A nanobody against an IDEAL domain-containing protein from Cohnella

The target is an IDEAL domain-containing protein from Cohnella, or possibly one domain of it. All structures and changes in binding described here are computed, not measured.

Target sequence: MNRYEKRIDGLRAVEVLCYSVCLHLLIEEQRANLAAKAALIDLYADERFWELEGRDRECRVRQLAVSRSIQAMQNR

Starting nanobody: QVQLVETGGGLVQPGGSLRLSCTASGFSFSYFSMNWVRQAPGKGLEWLSSIGVILGFITYADSVKGRFTISRDNAKNTLYLQMNSLQPDDTAVYFCARGKDDAIIGGFDYWGQGTQVTVSS

Here is the predicted structure of the unmutated complex.
């Protein structure tokens, strides 16, 4: 399994958490899907995320999900 | 080698439905975004829908939103397109296409041969 496939598996492990945060903030599924996708792309590129585990990893997921949701709220 | 084979096309009356399948081989299917694209007679390619690798993120072109449903079965290496409420202007060759590169974002790098869908009275 190459580095790409390992990272996709890692993102799959947190995708429900990420989407749930975005949906809670944005309410509307299409907006939440776009924000969650953007946050997961941010997490893929975040080398710190890949070094984190457990609660610290979850906190990073929430931070990026919130950030992208706030951006979506500002960009009607 | 990468192969994508579309099936399920045919002749259908207006208002009818068809389900297209795309069977993939030669790559780790679940790690690539997958797409449906069509080409109507004498026209260019029209992107219809994408399904991603994460959350199964799904997008549709406005022209098919609400009528078409993309899905995938990673255990069967198969991509699907359920097409409802078909109209004559849906007549086209339908292709499945693999998302380009290993990145989450991209265009398309491999295509099937296509399957003909004809909507006619």
């Amino acid at each position: 399994m190459n580095r790409y496939e390992k990272r996709i598996d890692g993102l799959r492990a947190v995708e429900v958490l990420c989407y749930s945060v975005c949906l809670h903030l944005l309410i509307e599924e299409q907006r939440a899907n776009l924000a969650a996708k953007a946050a997961l792309i941010d997490l893929y590129a975040d080398e710190r995320f890949w070094e984190l585990e457990g609660r610290d990893r979850e906190c990073r997921v929430r931070q990026l999900a919130v950030s992208r949701s706030i951006q979506a709220m500002q960009n009607r | 080698q990468v192969q994508l084979v579309e099936t399920g096309g045919g002749l259908v009356q207006p208002g009818g439905s068809l389900r297209l399948s795309c069977t993939a081989s030669g790559f780790s299917f679940s790690y690539f975004s997958m797409n449906w694209v069509r080409q109507a007679p004498g026209k260019g390619l029209e992107w219809l829908s994408s399904i991603g690798v994460i959350l199964g993120f799904i997008t549709y072109a406005d022209s098919v939103k609400g009528r078409f449903t993309i899905s995938r079965d990673n255990a069967k290496n198969t991509l699907y397109l359920q097409m409802n409420s078909l109209q004559p202007d849906d007549t086209a060759v339908y292709f499945c296409a693999r998302g380009k590169d290993d990145a989450i974002i991209g265009g398309f790098d491999y295509w099937g041969q296509g399957t003909q869908v004809t909507v006619s009275s």

Numbering is sequential along each chain and follows no antibody scheme. The starting design sits on a largely helical surface. In CDR1, S30 and Y31 meet the target's Y4, E5, I8, D9 and R12. In CDR2, V53, I54, L55 and F57 span the target's I8, L11, R12, E15, Y19, K37 and L40. In CDR3, I104 rests on the target's I41 and Y44. Each mutant is made from the best design so far, the incumbent, and compared with it.

1. L55H replaces a leucine that lies against target E15 and Y19, with a backbone hydrogen bond to E15. Our calculations indicate that the change disfavors complex formation. No reliable pose emerges, but the polar ring may be a poor substitute for an aliphatic side chain.

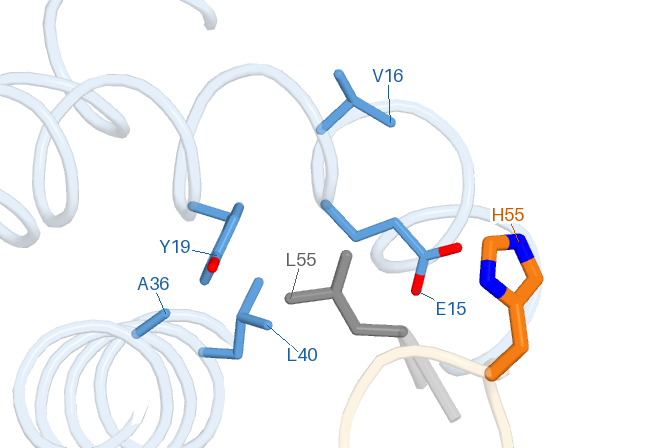
L55H laid onto the earlier pose, with the old side chain gray, the new one orange and target E15, V16, Y19, A36 and L40 blue. Dashes in these pictures mark polar contacts in a single prediction; the discussion ignores those that don't recur across predictions.

2. D102G/I104N alters an aspartate with no steady contact and the isoleucine on target I41 and Y44. I'd call the pair a predicted loser for binding. The mutant cannot be placed with confidence. Lost nonpolar contact and a looser loop are both plausible causes.

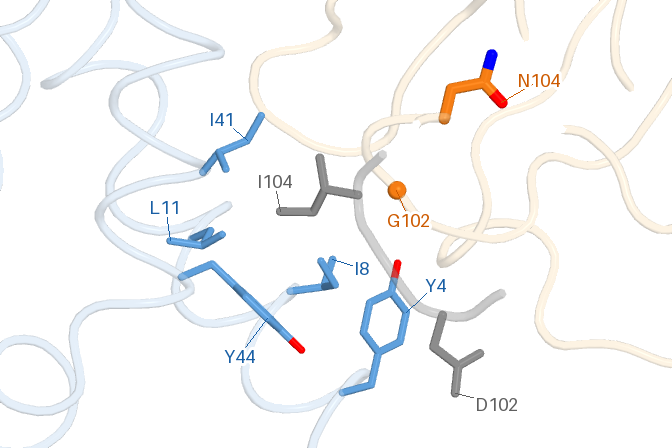
D102G/I104N laid onto the earlier pose, with target Y4, I8, L11, I41 and Y44.

3. S30Y enlarges a serine that has a backbone hydrogen bond to target R12. In this mutant, predicted recognition is intact but no better, so serine stays. Tyrosine keeps that bond, adds another and leans on R12, apparently without net benefit.

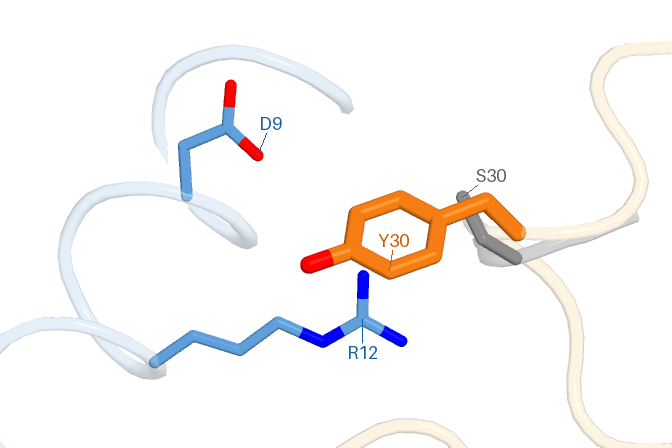
S30Y beside target D9 and R12.

4. D101L replaces a CDR3 aspartate that has no steady partner. Set against the incumbent, the mutant is predicted to be a far stronger binder, and it is carried forward. L101 makes a backbone hydrogen bond to target Y4 and nestles among I8, L11, I41 and Y44. This nonpolar patch probably welcomes leucine, whereas burying a carboxylate would cost hydration. Elsewhere, binder F32 gains target Y4, binder F57 gains N33 and L34, and binder I54 loses L11.

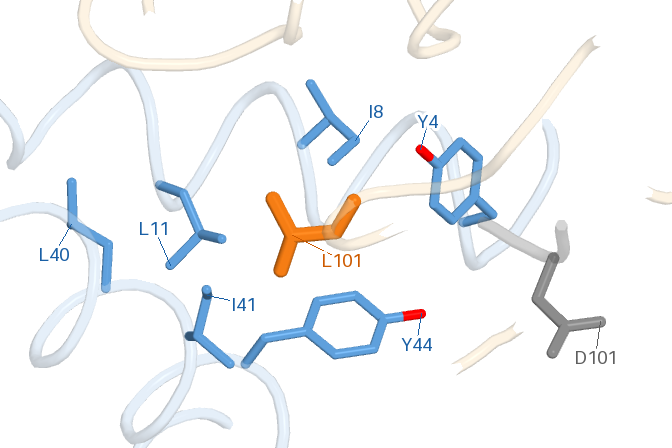
D101L, with the old binder laid onto the new pose, among target Y4, I8, L11, L40, I41 and Y44.

5. Y31R/L55F replaces a tyrosine that covers target E5, I8 and D9, hydrogen-bonding to D9 and, through backbone, to Y4. The leucine now touches target E15, A36, K37 and L40. Relative to the incumbent, the pair seems in the model to strongly disfavor complex formation. There is no dependable pose, and either change could be responsible.

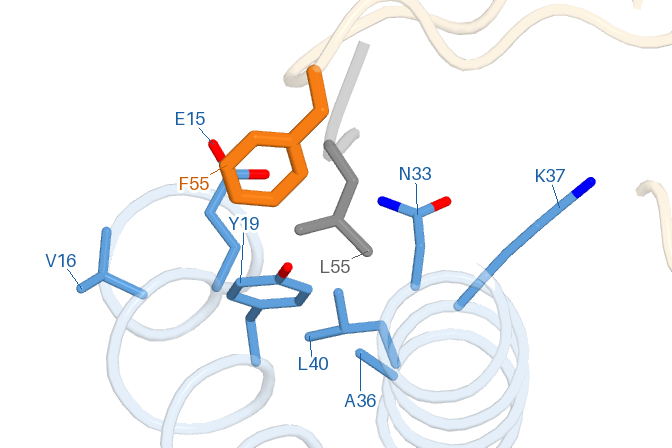
L55F laid onto the earlier pose, near target E15, Y19, A36, K37 and L40.

6. S30D/L101D changes the serine beside target R12 and the leucine in the nonpolar patch. Predicted affinity declines sharply. D30 forms a salt bridge with R12, and binder I104 returns to target I41 and Y44, but D101 only grazes Y4. Given mutant 4, losing the leucine is the likely cause.

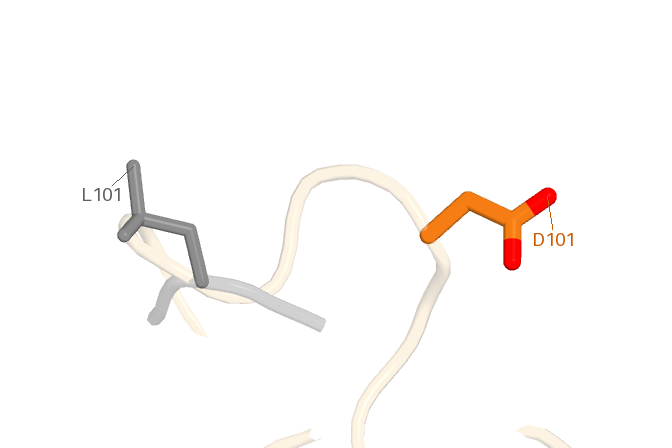
L101D, with the old binder laid onto the new pose and no target residue near enough to draw.

7. V53Y/D102I changes a valine that touches target I8 and has a backbone hydrogen bond to R12, along with an aspartate now against target I41. Our calculations indicate that the pair greatly disfavors complex formation. The pose is uncertain. Tyrosine may be too bulky here, though its effect is not isolated.

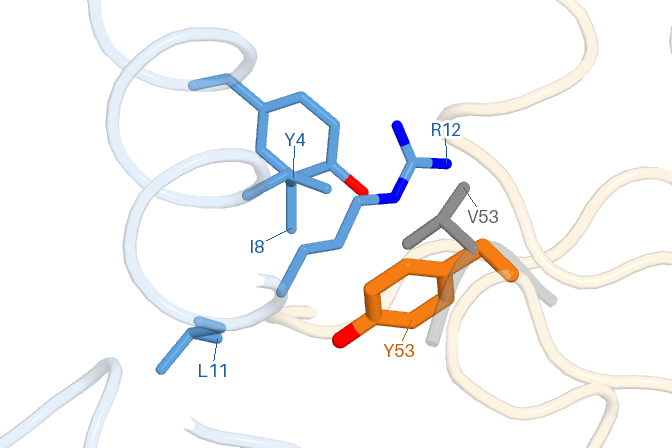
V53Y near target Y4, I8, L11 and R12.

8. L55I/K100S alters the leucine on target E15, A36, K37 and L40, and a lysine on target Y4. I'd call this a heavy loser for predicted binding. I55 lacks the K37 contact and the backbone bond to E15, while S100 still touches Y4. Branching nearer the backbone may spoil the fit at 55, but the serine could share the blame.

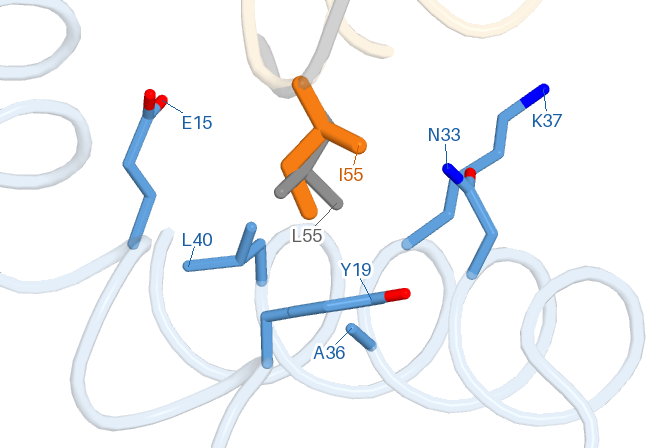
L55I among target E15, Y19, N33, A36, K37 and L40.

9. F57M/K100G replaces the ring on target N33, L34 and K37, and the lysine on target Y4. In this mutant, modelled recognition is about the same, and the incumbent stays. M57 keeps N33 and K37, while G100 scarcely reaches Y4. Both positions appear tolerant.

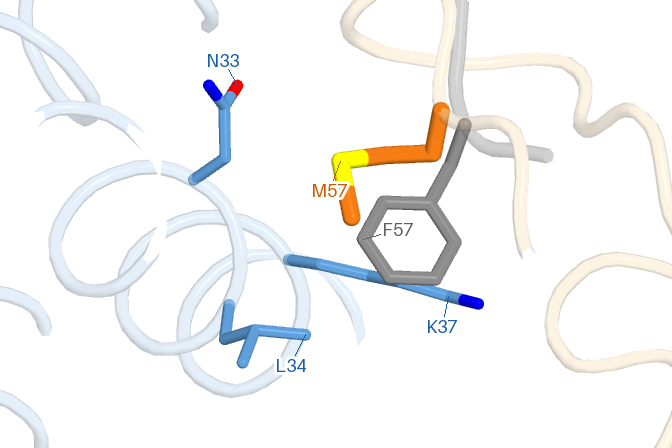
F57M beside target N33, L34 and K37.

10. Y31E replaces the tyrosine lying across target E5, I8 and D9. Set against the incumbent, the mutant is expected to be a far weaker binder. It has no trustworthy pose. Losing the ring and bringing a negative charge near two acidic residues probably both hurt.

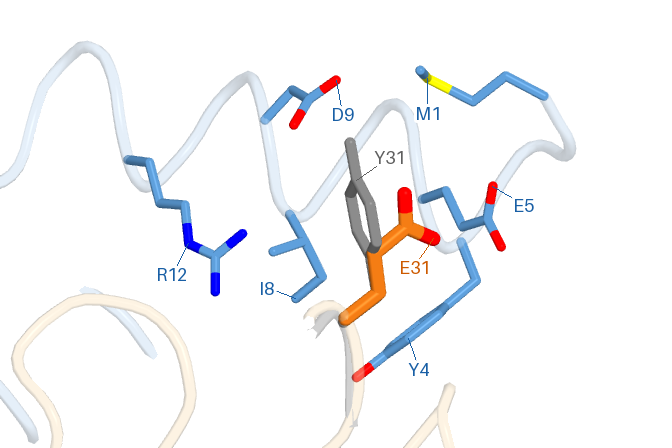
Y31E laid onto the earlier pose, near target Y4, E5, I8 and D9.

11. Y31F/L55N removes the hydroxyl from the tyrosine bonded to target D9 and puts an amide in place of the leucine by target A36 and L40. Relative to the incumbent, the pair seems to greatly disfavor computed complex formation. No pose is secure. The hydroxyl may matter, but the polar change at 55 prevents a firm conclusion.

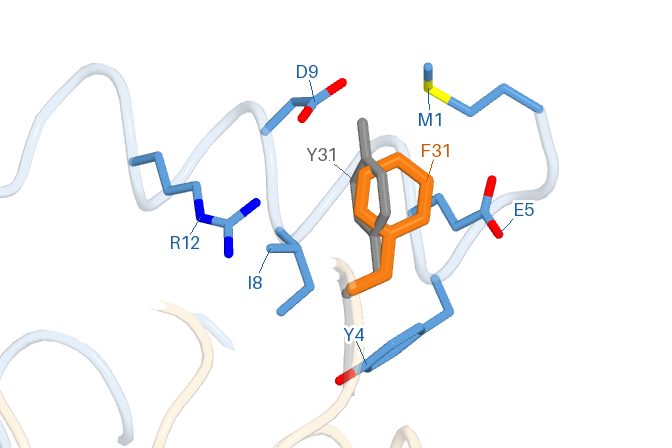
Y31F laid onto the earlier pose, near target Y4, E5, I8 and D9.

12. Y31L/L55K changes the same tyrosine on target E5, I8 and D9, and the leucine between target E15 and K37. Predicted affinity falls steeply. The model settles on no clear arrangement, so contacts cannot apportion the loss.

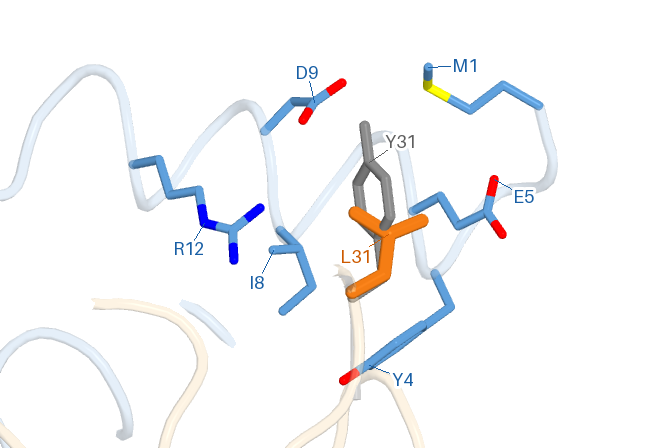
Y31L laid onto the earlier pose, near target Y4, E5, I8 and D9.

13. F32Y/F57W changes two phenylalanines, one on target Y4 and the other on target N33, L34 and K37. Our calculations indicate that the pair favors complex formation, and it becomes the incumbent. Y32 touches Y4 and E5 and hydrogen-bonds to target N2 and E5, while binder S28 loses its bond to E5. W57 keeps L34 and K37. The new hydroxyl plausibly suits the target's polar N-terminal end, although this mutant does not separate the two changes.

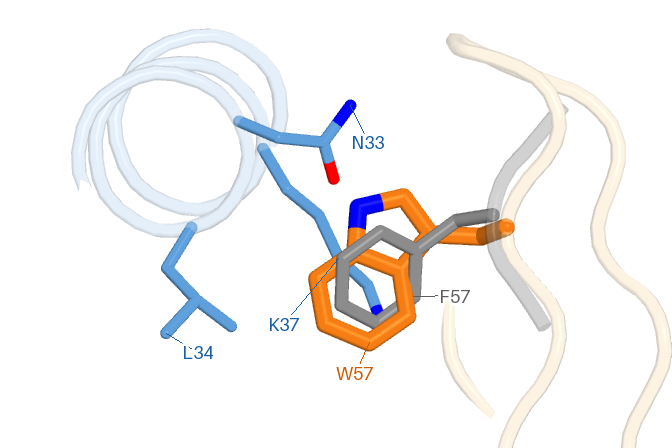
F57W beside target N33, L34 and K37.

14. Y32H replaces the tyrosine engaging target N2, Y4 and E5. I'd call it a loser for modelled binding. H32 keeps only Y4, although binder S28 regains E5 and binder I105 reaches target Y44. Histidine is probably too short to make tyrosine's hydrogen bonds.

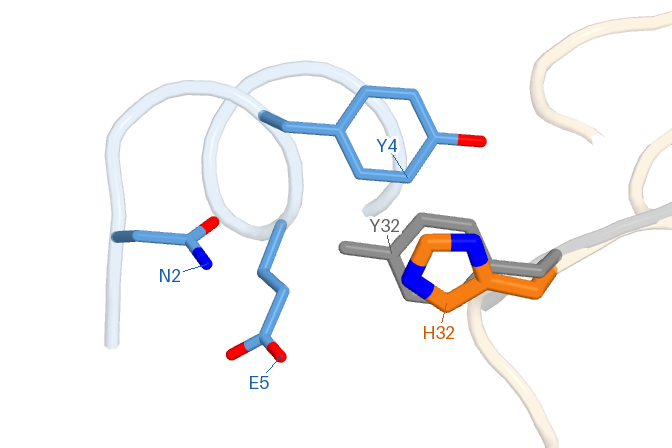
Y32H beside target N2, Y4 and E5.

15. Y31L, now alone, replaces the tyrosine that meets target Y4, E5, I8 and D9. In this mutant, predicted recognition is far poorer. L31 loses all those partners and touches target Y19 instead. The shift suggests that tyrosine helps fix the position of the whole binder.

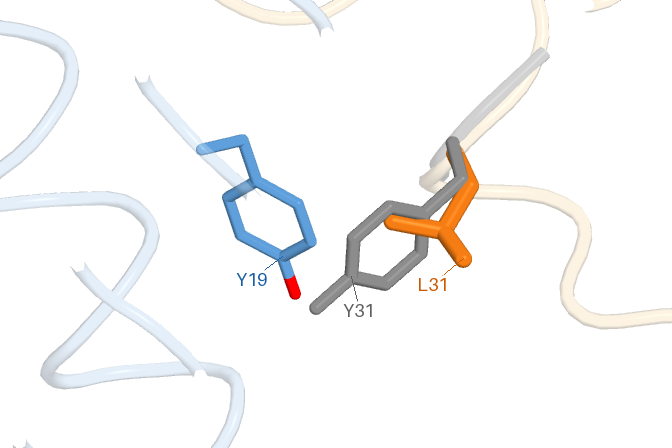
Y31L, with the old binder laid onto the new pose, beside target Y19.

16. Y32G/K100R changes the tyrosine bonded to target N2 and E5 and the lysine that shares target Y4 with it. Set against the incumbent, the mutant is a much weaker binder by calculation. Its pose is unresolved. Removing the ring is a likely cause, in line with mutant 14, but arginine may contribute.

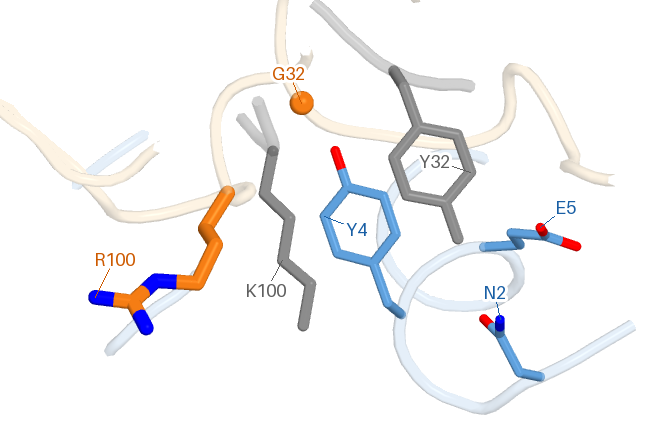
Y32G/K100R laid onto the earlier pose, with target N2, Y4 and E5.

17. I54S/K100F replaces an isoleucine on target L40 and the lysine on target Y4. Relative to the incumbent, the pair seems to leave predicted complex formation unaffected, and it is not kept. S54 hydrogen-bonds to target E15, and F100 retains Y4. Binder W57 and I105 gain target L40 and Y44 respectively, while binder V53 loses I8 and L55 loses E15. Gains and losses may cancel.

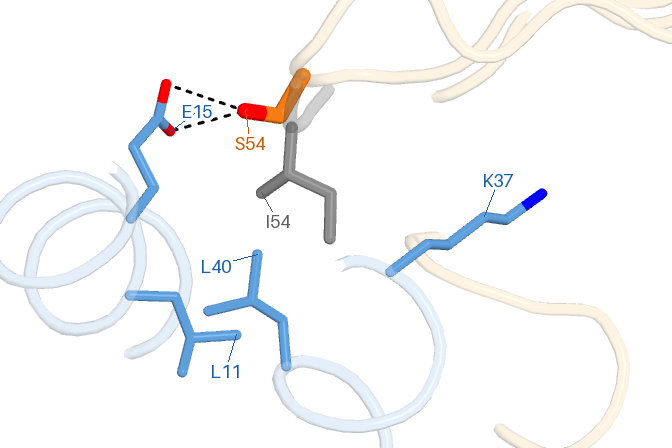
I54S near target L11, E15, K37 and L40.

The best design is mutant 13, which carries F32Y/F57W/D101L and is predicted to bind far better than the start, with a confidently modelled interface.

Final nanobody: QVQLVETGGGLVQPGGSLRLSCTASGFSFSYYSMNWVRQAPGKGLEWLSSIGVILGWITYADSVKGRFTISRDNAKNTLYLQMNSLQPDDTAVYFCARGKLDAIIGGFDYWGQGTQVTVSS

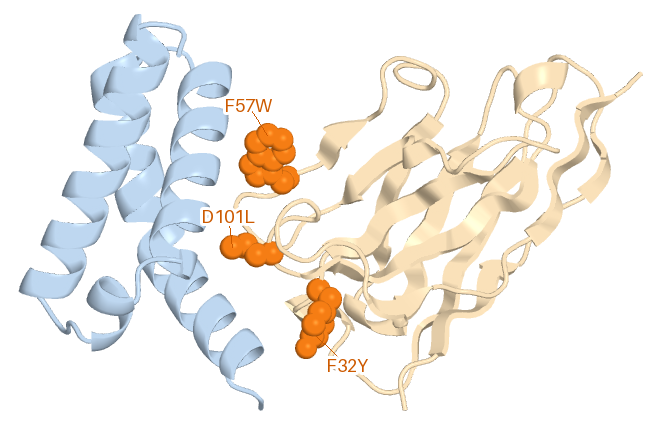
The final complex, with the target pale blue, the binder pale orange and side chains that differ from the start as orange spheres.

For this target, the predictions favor leucine at binder position 101, filling the patch formed by target I8, L11, I41 and Y44. They favor tyrosine at 31, covering target I8 and bonding to D9, and tyrosine at 32, reaching target N2 and E5. Leucine is preferred at 55, between target E15 and L40, though only histidine is tested there alone. Binder positions 30, 54, 57 and 100 allow more variety, with a sizable, largely nonpolar side chain serving at 57.

The predictions argue against aspartate at 101, against replacing either tyrosine or L55, and, on paired evidence only, against disturbing binder V53 and D102. Extra contacts with target R12 show no evident reward.